The target was a PqqD family protein from Paenibacillus, possibly just one domain of it. Its binding site was a largely hydrophobic patch of strands with helices alongside.

Target sequence: MLSNVVYSKNISWTLLSDSMFVFDEITNKMYLFKGLSRDFWLLIQNNSNISDVIKKLAETNNVEYTFMENKVVQITNKLVKKNLLIWS

Starting nanobody: QVQLQESGGGLVQPGGSLRLSCAASGRISSNDYMSWFRQAPGKEREFVATAKGEDGSTFYADSVQGRFTVSRDNAKNTVYLQMNSLKPEDTAVYYCAIARPKYDDEADVYWGQGTQVTVSS

Co-folded model of the target and the binder:
């Protein structure tokens, strides 16, 4: 069951044109988000509920909710494993 | 394997200028982002500027916009940071970084050892 996520502490990011740097200030690791990962990351800023974010992304991209849900669940699990997001 | 070496740091008066260089060894592609970060004493490392390799786009932190210019010389595998109108708040160790895109929004990131910039009246 999907729930809520929030940004991990000490994570900063910088928008580029079609991508963004995501920087972990504790480990000094850096990530480069593009496409869906970038859009997902930015939407969490204003809405921690993953189901609401999936709905918004599906609407924006003109795809079915279940298709977008599969993509977002994979991204969410990956970002939580990297300690960039936290389940809340 | 990419190794980075910064140079050009030093002591400068407020209002002065410095030019930092970062030479990369190993292969650098047009898809790599060559970036500058900085870290002041007691603070976390923060983004300064980046040059996107493929289309030549540049991006800057708000605090340096209009004063700093990032550029790259692909023939020399070198990125530069021209710093003008320097302020005491720009005092920091400046780090070069290369972010090499990978699949699935990941990047390999390579850091230099840093070069000290001190702006003091």
């Amino acid at each position: 069951m999907l729930s809520n996520v929030v940004y991990s502490k000490n994570i900063s990011w910088t928008l580029l044109s079609d991508s963004m740097f995501v920087f972990d200030e504790i480990t000094n690791k850096m990530y480069l988000f593009k496409g869906l990962s970038r859009d997902f990351w930015l939407l969490i800023q204003n809405n921690s509920n993953i189901s609401d974010v999936i709905k918004k992304l599906a609407e924006t991209n003109n795809v079915e909710y279940t298709f977008m849900e599969n993509k977002v669940v994979q991204i969410t699990n990956k970002l939580v494993k990297k300690n960039l997001l936290i389940w809340s | 394997q990419v190794q980075l070496q910064e140079s050009g740091g030093g002591l400068v008066q407020p209002g002065g200028s410095l030019r930092l260089s970062c030479a990369a060894s190993g292969r650098i592609s047009s898809n790599d982002y060559m970036s500058w970060f900085r870290q002041a004493p007691g603070k976390e490392r923060e983004f300064v500027a980046t040059a996107k390799g493929e289309d030549g786009s540049t991006f800057y932190a708000d605090s340096v916009q209009g004063r700093f210019t990032v550029s790259r010389d692909n023939a020399k595998n070198t990125v530069y940071l021209q710093m003008n109108s320097l302020k005491p708040e720009d005092t920091a160790v400046y780090y070069c970084a290369i972010a090499r895109p990978k699949y699935d929004d990941e990047a390999d990131v390579y850091w230099g050892q840093g070069t000290q910039v001190t702006v003091s009246s």

Numbering is sequential along each chain, with no antibody scheme. The structures and binding effects were all computed, never measured, and may be mistaken. Swapped residues are always the binder's, and the residues they touch are the target's. The starting nanobody was the first lead.

## Positions 33 and 35

In CDR1, Tyr33 to Asn came with Ser35 to Asp. The tyrosine had rested on the target's Leu16, Phe21 and Leu32, while the serine grazed Phe21. The predicted outcome for binding was a steep decline. No reliable pose emerged, perhaps because small polar and charged groups suited this greasy surface poorly.

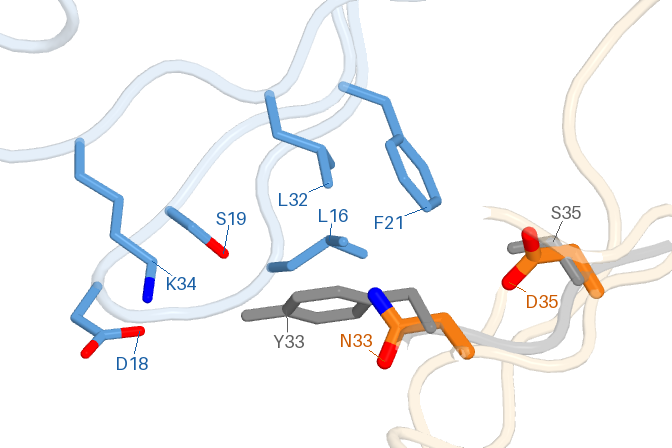
Tyr33 to Asn and Ser35 to Asp near target Leu16, Phe21 and Leu32, with old side chains gray, new ones orange and target residues blue. The close-ups each come from a single predicted structure, whose polar contacts are dashed; some don't hold up in repeat predictions, and the text doesn't count them.

## Positions 99 and 107

In CDR3, Ala99 to Gly joined Ala107 to Gly. Ala99 had leaned on the target's Phe21, and Ala107 had brushed Met30 and Leu32. The variant was predicted to underperform the current lead. The pose shifted, and although Gly107 made a backbone hydrogen bond to Leu32, the binder's Asp105 lost its own. Two glycines may have loosened the loop.

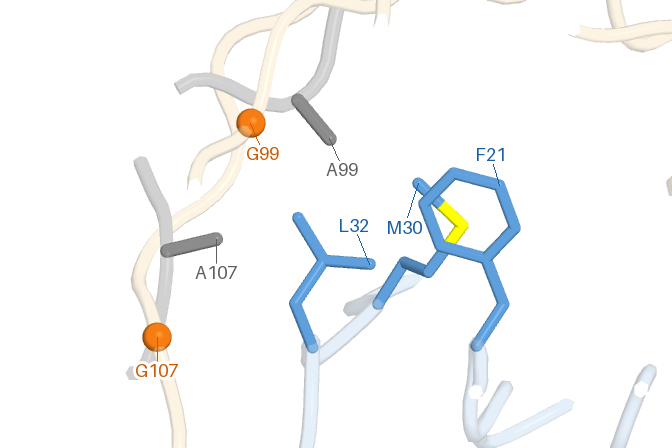
Ala99 to Gly and Ala107 to Gly beside target Phe21, Met30 and Leu32.

## Positions 105 and 107

Next came Asp105 to Met and Ala107 to Leu. Asp105 had touched the target's Phe33 and hydrogen-bonded to Ser37 and the Leu32 backbone, while Ala107 made only glancing contact. The binder ended up with better predicted binding, and this became the current lead.

Leu107 settled against Phe21, Met30, Tyr31 and Leu32, adding a backbone hydrogen bond to Met30. Met105 gave up Ser37 but kept the backbone bond and reached Leu79 and Lys82. Burying more hydrophobic surface probably helped, though neither swap was tested alone.

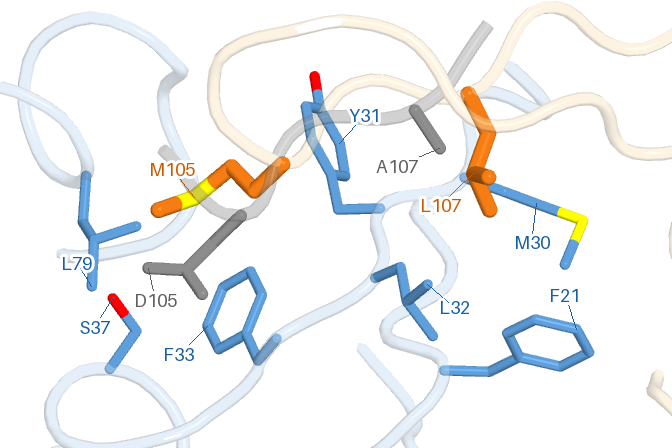
Asp105 to Met and Ala107 to Leu among target Phe21, Met30, Tyr31, Leu32 and Phe33.

## Positions 52 and 103

Lys52 to Tyr in CDR2 accompanied Tyr103 to Gly in CDR3. Neither old residue had a lasting target contact in the current lead. Put simply, the binder was expected to stick about as before. The replacements found no partners either, and the lead stayed.

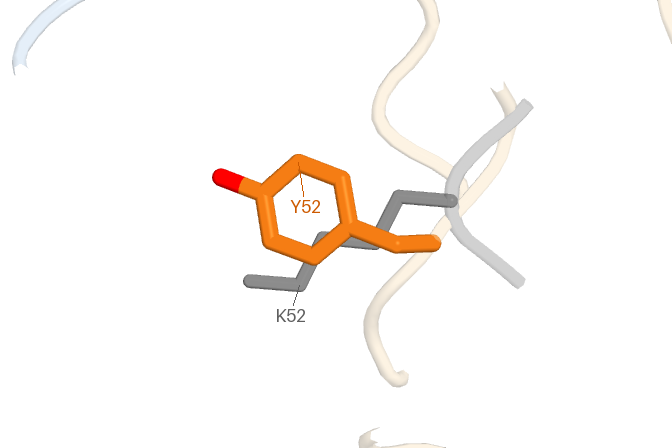
Lys52 to Tyr, with no target residue close enough to draw.

## Positions 99 and 105

Ala99, now against the target's Met30, became Gln. Met105, against Phe33, Leu79 and Lys82, became Tyr. Predicted binding was impaired. Gln99 touched Phe21 and Tyr105 made broad contact, including a hydrogen bond to Ser37, but the binder's framework residues Phe37 and Trp111 came off the target's Phe23. The added bulk may have unseated them.

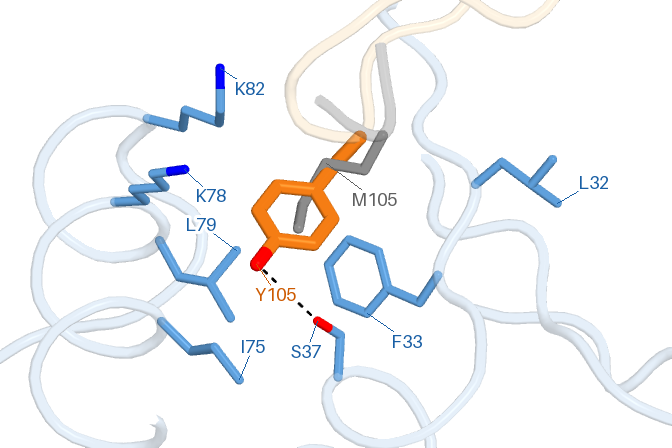
Met105 to Tyr near target Phe33, Ser37, Lys78 and Leu79.

## Positions 103 and 105

Tyr103 to Gly was paired with Met105 to Glu. The tyrosine had no steady partner, and the methionine lay on the target's Phe33, Leu79 and Lys82. The computed outcome was an improvement, making this the current lead.

Gly103 stayed clear of the target. Glu105 kept the Leu32 backbone bond and Phe33 contact, hydrogen-bonded to Ser37 and formed a salt bridge with Lys78. A long acidic side chain plausibly suited this spot, where hydrophobic surface met a lysine, though the glycine may have contributed.

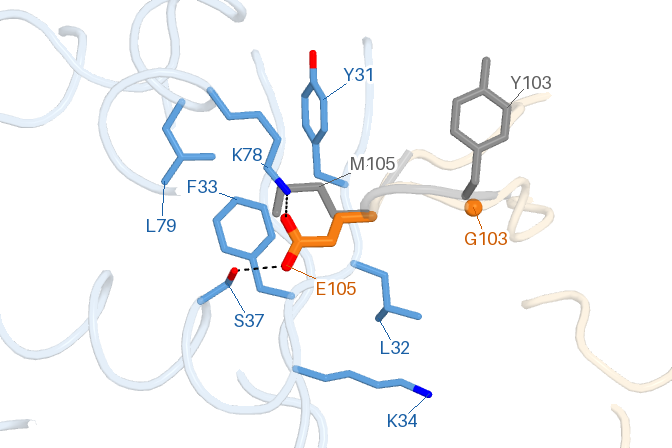
Met105 to Glu and Tyr103 to Gly near target Phe33, Ser37 and Lys78.

## Positions 33 and 59

Tyr33 to Phe came with Phe59 to Leu in CDR2. Tyr33 had covered the target's Phe21 and Leu32, and Phe59 its Leu16 and Ser17. In the predictions, this variant fell behind the current lead. Phe33 of the binder kept only Leu32, and Leu59 only Leu16, so thinner packing was the likely cost.

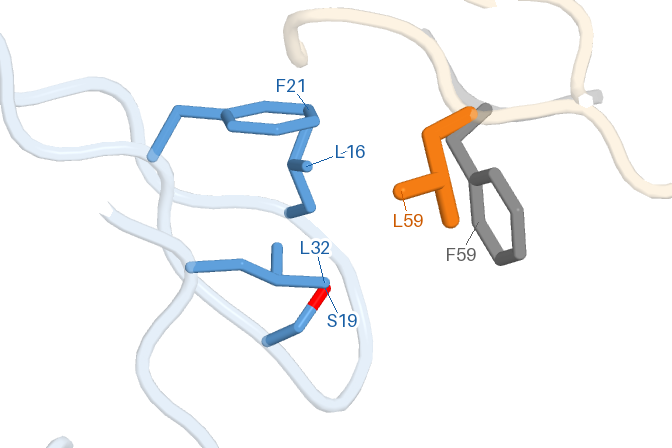
Phe59 to Leu near target Leu16 and Phe21, with the old binder laid onto the new pose.

## Positions 59 and 105

Phe59 to Trp joined Glu105 to Met, replacing the ring on the target's Leu16 and Ser17 and the acid that engaged Ser37 and Lys78. The binder ended up with about the same predicted affinity, so the lead stayed. Trp59 hydrogen-bonded to Ser17, while Met105 traded polar bonds for packing on Lys78 and Leu79. Either both were tolerated or their effects canceled.

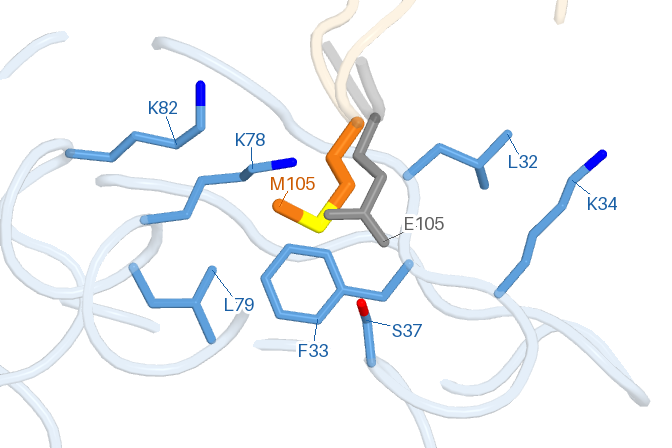
Glu105 to Met beside target Phe33, Ser37, Lys78 and Leu79.

## Positions 104 and 107

The swaps were Asp104 to Ser and Leu107 to Tyr. Asp104 had formed salt bridges with the target's Lys78 and Lys82, and Leu107 had nestled among Phe21, Met30, Tyr31 and Leu32. Put simply, the binder was predicted to stick far less tightly. Ser104 lost both bridges, and Tyr107 lost Phe21 and Tyr31. The ring may have fitted poorly, but the two effects could not be separated.

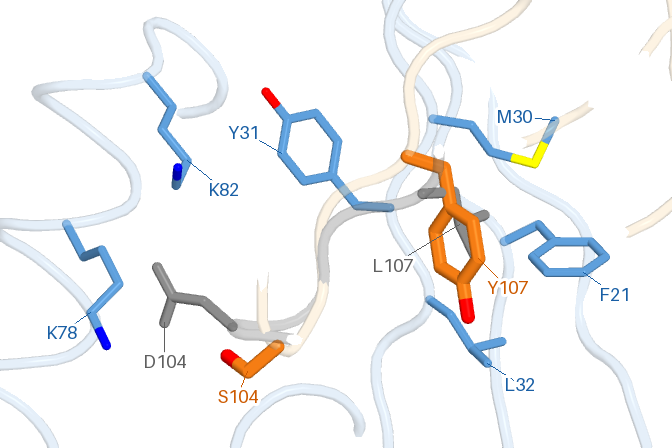
Leu107 to Tyr and Asp104 to Ser near target Phe21, Met30, Leu32, Lys78 and Lys82.

## Positions 104 and 108

Asp104 to Gly removed the acid bridging the target's Lys78 and Lys82, while Asp108 to Lys changed a residue with no steady contact. Modelled binding was improved, and this became the current lead.

Neither new residue held on to the target, and the binder's Glu106 also lost its bridge to Lys82, so the contacts did not explain the gain. Asp104's bridges seemed dispensable, casting more suspicion on Tyr107 in the previous variant.

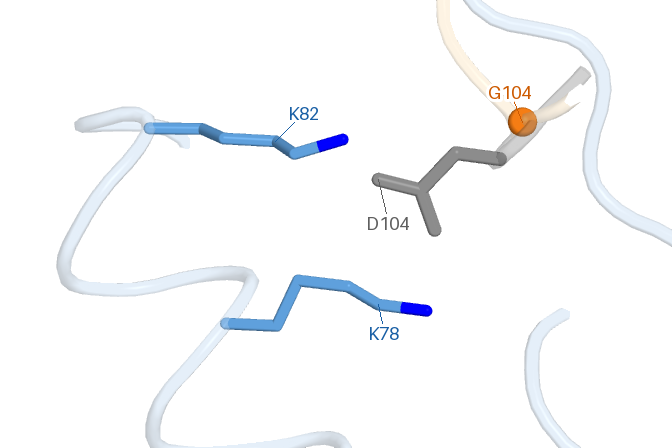
Asp104 to Gly near target Lys78 and Lys82.

## Positions 28 and 52

Ile28 to Val in CDR1 came with Lys52 to Tyr, neither old residue having a stable target contact. The predicted outcome was essentially no change. Both replacements also stayed off the target, and the lead stood.

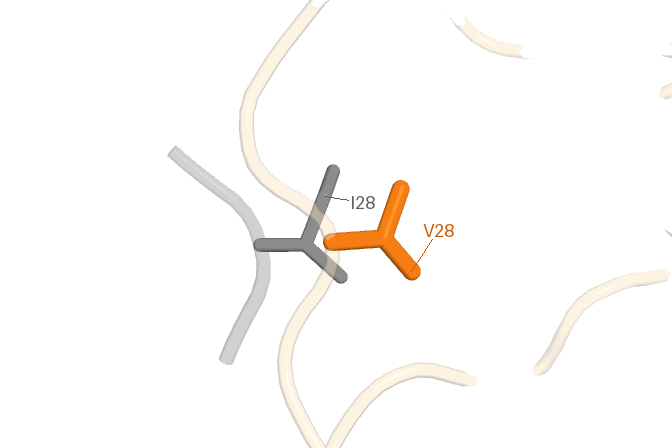
Ile28 to Val, with no target residue within drawing range.

## Positions 54 and 102

Glu54 to Ala in CDR2 and Lys102 to Thr in CDR3 removed two charges that lacked steady target partners. The variant roughly matched the current lead in computed binding and was not kept. Neither replacement engaged the target, which probably explained the indifference.

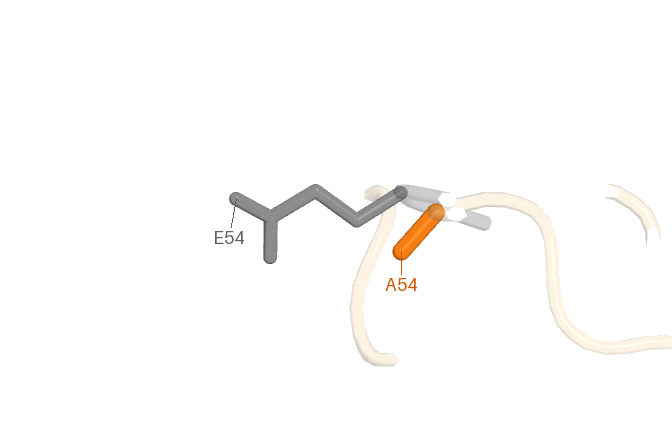
Glu54 to Ala, with no target residue near enough to show.

## Positions 103 and 107

Gly103 to Glu accompanied Leu107 to Pro. The glycine had been free of the target, while the leucine packed on its strands and bonded to the Met30 backbone. The binder ended up with far worse predicted binding and no trustworthy pose. Proline lacks a backbone NH and restricts the chain's shape, so it may have broken that pairing.

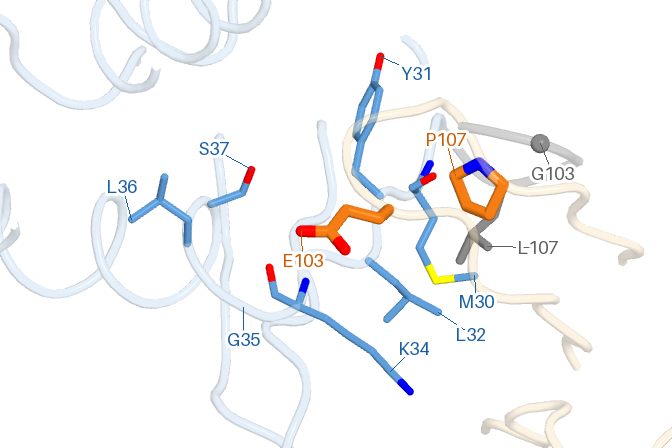
Leu107 to Pro and Gly103 to Glu near target Met30, Tyr31 and Leu32.

## Positions 105 and 106

Glu105 to Pro came with Glu106 to Trp. Glu105 had engaged the target's Leu32, Phe33, Ser37 and Lys78, and Glu106 had rested on Tyr31. Put simply, the binder was expected to stick much less tightly. It found no dependable pose. Proline could offer none of the glutamate's side-chain bonds and may have distorted the backbone beside Leu32.

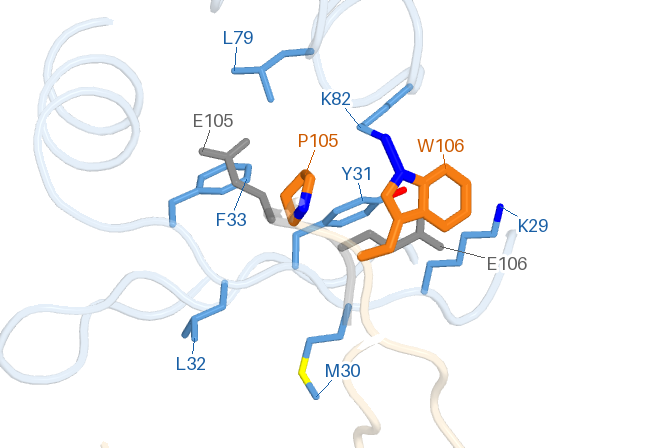
Glu105 to Pro and Glu106 to Trp near target Tyr31, Leu32 and Phe33.

## Positions 105 and 106 again

This time Glu105 to Pro was paired with Glu106 to Gln, with the same contacts at stake, from the target's Tyr31 to its Lys78. Predicted binding was severely impaired, again without a convincing pose. Because glutamine closely resembles glutamate in shape, the shared proline was the likelier cause, although both variants also removed the charge at 106.

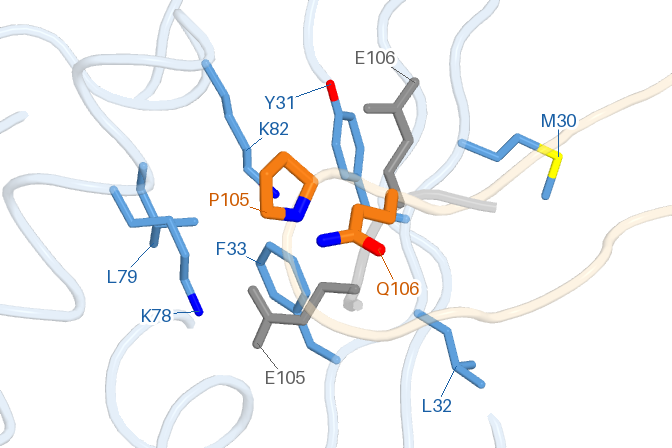
Glu105 to Pro and Glu106 to Gln near target Tyr31, Leu32 and Phe33, with the variant laid onto the earlier design's pose.

## Positions 35 and 107

Ser35 to Lys joined Leu107 to Pro. The serine had skimmed the target's Phe21, and the leucine had packed from Phe21 across to Leu32. The computed outcome was a large decline, with no credible pose. Proline was again a suspect, though a long charged residue beside Phe21 may also have hurt.

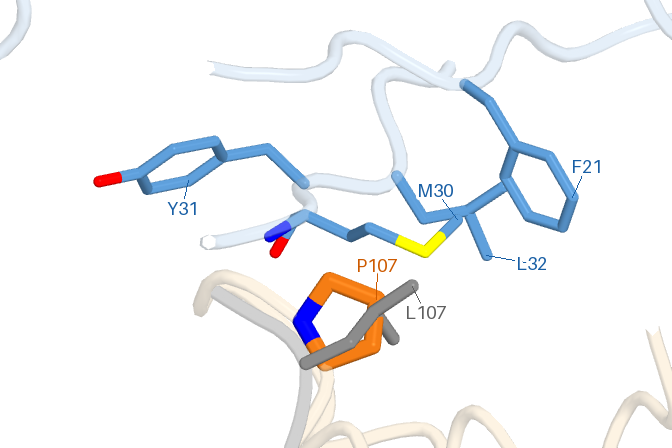
Leu107 to Pro near target Phe21, Met30, Tyr31 and Leu32, with the variant laid onto the earlier design's pose.

## Positions 59 and 109

Phe59 to Leu came with Val109 to Tyr in CDR3. Phe59 had lain on the target's Leu16 and Ser17, and Val109 on Met30. The variant was predicted to underperform the current lead badly. Leu59 traded Ser17 for Thr14, and Tyr109 added Lys29, but the binder's Leu107 lost its backbone bond to Met30. The larger ring may have pushed CDR3 out of place.

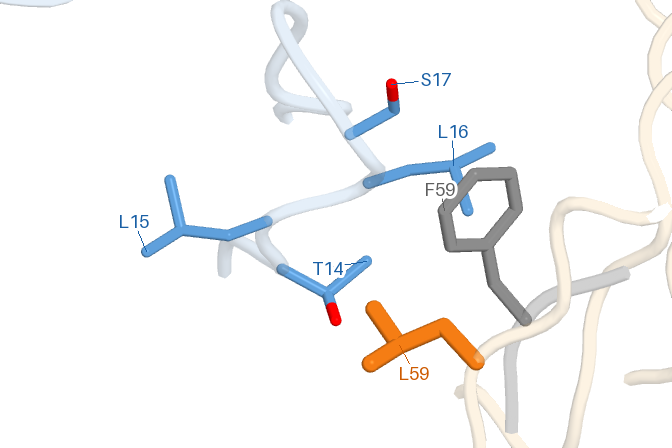
Phe59 to Leu beside target Thr14, Leu16 and Ser17.

## What this target wants

The best design overall carried Tyr103 to Gly, Asp104 to Gly, Asp105 to Glu, Ala107 to Leu and Asp108 to Lys. It was predicted to bind far better than the start, with a confidently modelled interface.

Final sequence: QVQLQESGGGLVQPGGSLRLSCAASGRISSNDYMSWFRQAPGKEREFVATAKGEDGSTFYADSVQGRFTVSRDNAKNTVYLQMNSLKPEDTAVYYCAIARPKGGEELKVYWGQGTQVTVSS

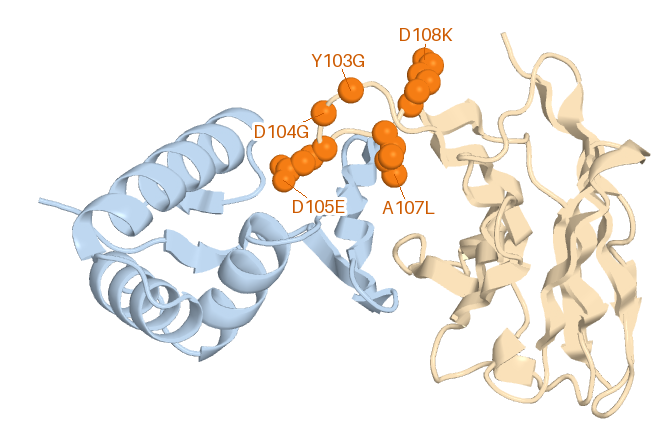
The final complex, with the target pale blue, the binder pale orange and side chains that differ from the start as orange spheres.

The predictions favored a CDR3 running along the target's strand, with backbone bonds from binder position 105 to Leu32 and from 107 to Met30. Leucine suited the hydrophobic patch at 107. At 105, glutamate reached the target's Ser37 and Lys78, though methionine also served. The binder's Tyr33 and an aromatic at 59 covered the surface around the target's Leu16, while compact Ala99 and Val109 sat on Met30. Binder framework residues Phe37, Phe47 and Trp111, never swapped, covered the target's Phe21 and Phe23.

The predictions disfavored variants with proline or tyrosine at 105 or 107, a charge at 35, leucine at 59, tyrosine at 109, or replacements at 33 or 99. Every swap came paired, so these warnings remain inferences. Changes away from the interface mostly mattered little, and extra salt bridges were no guarantee of better predicted binding.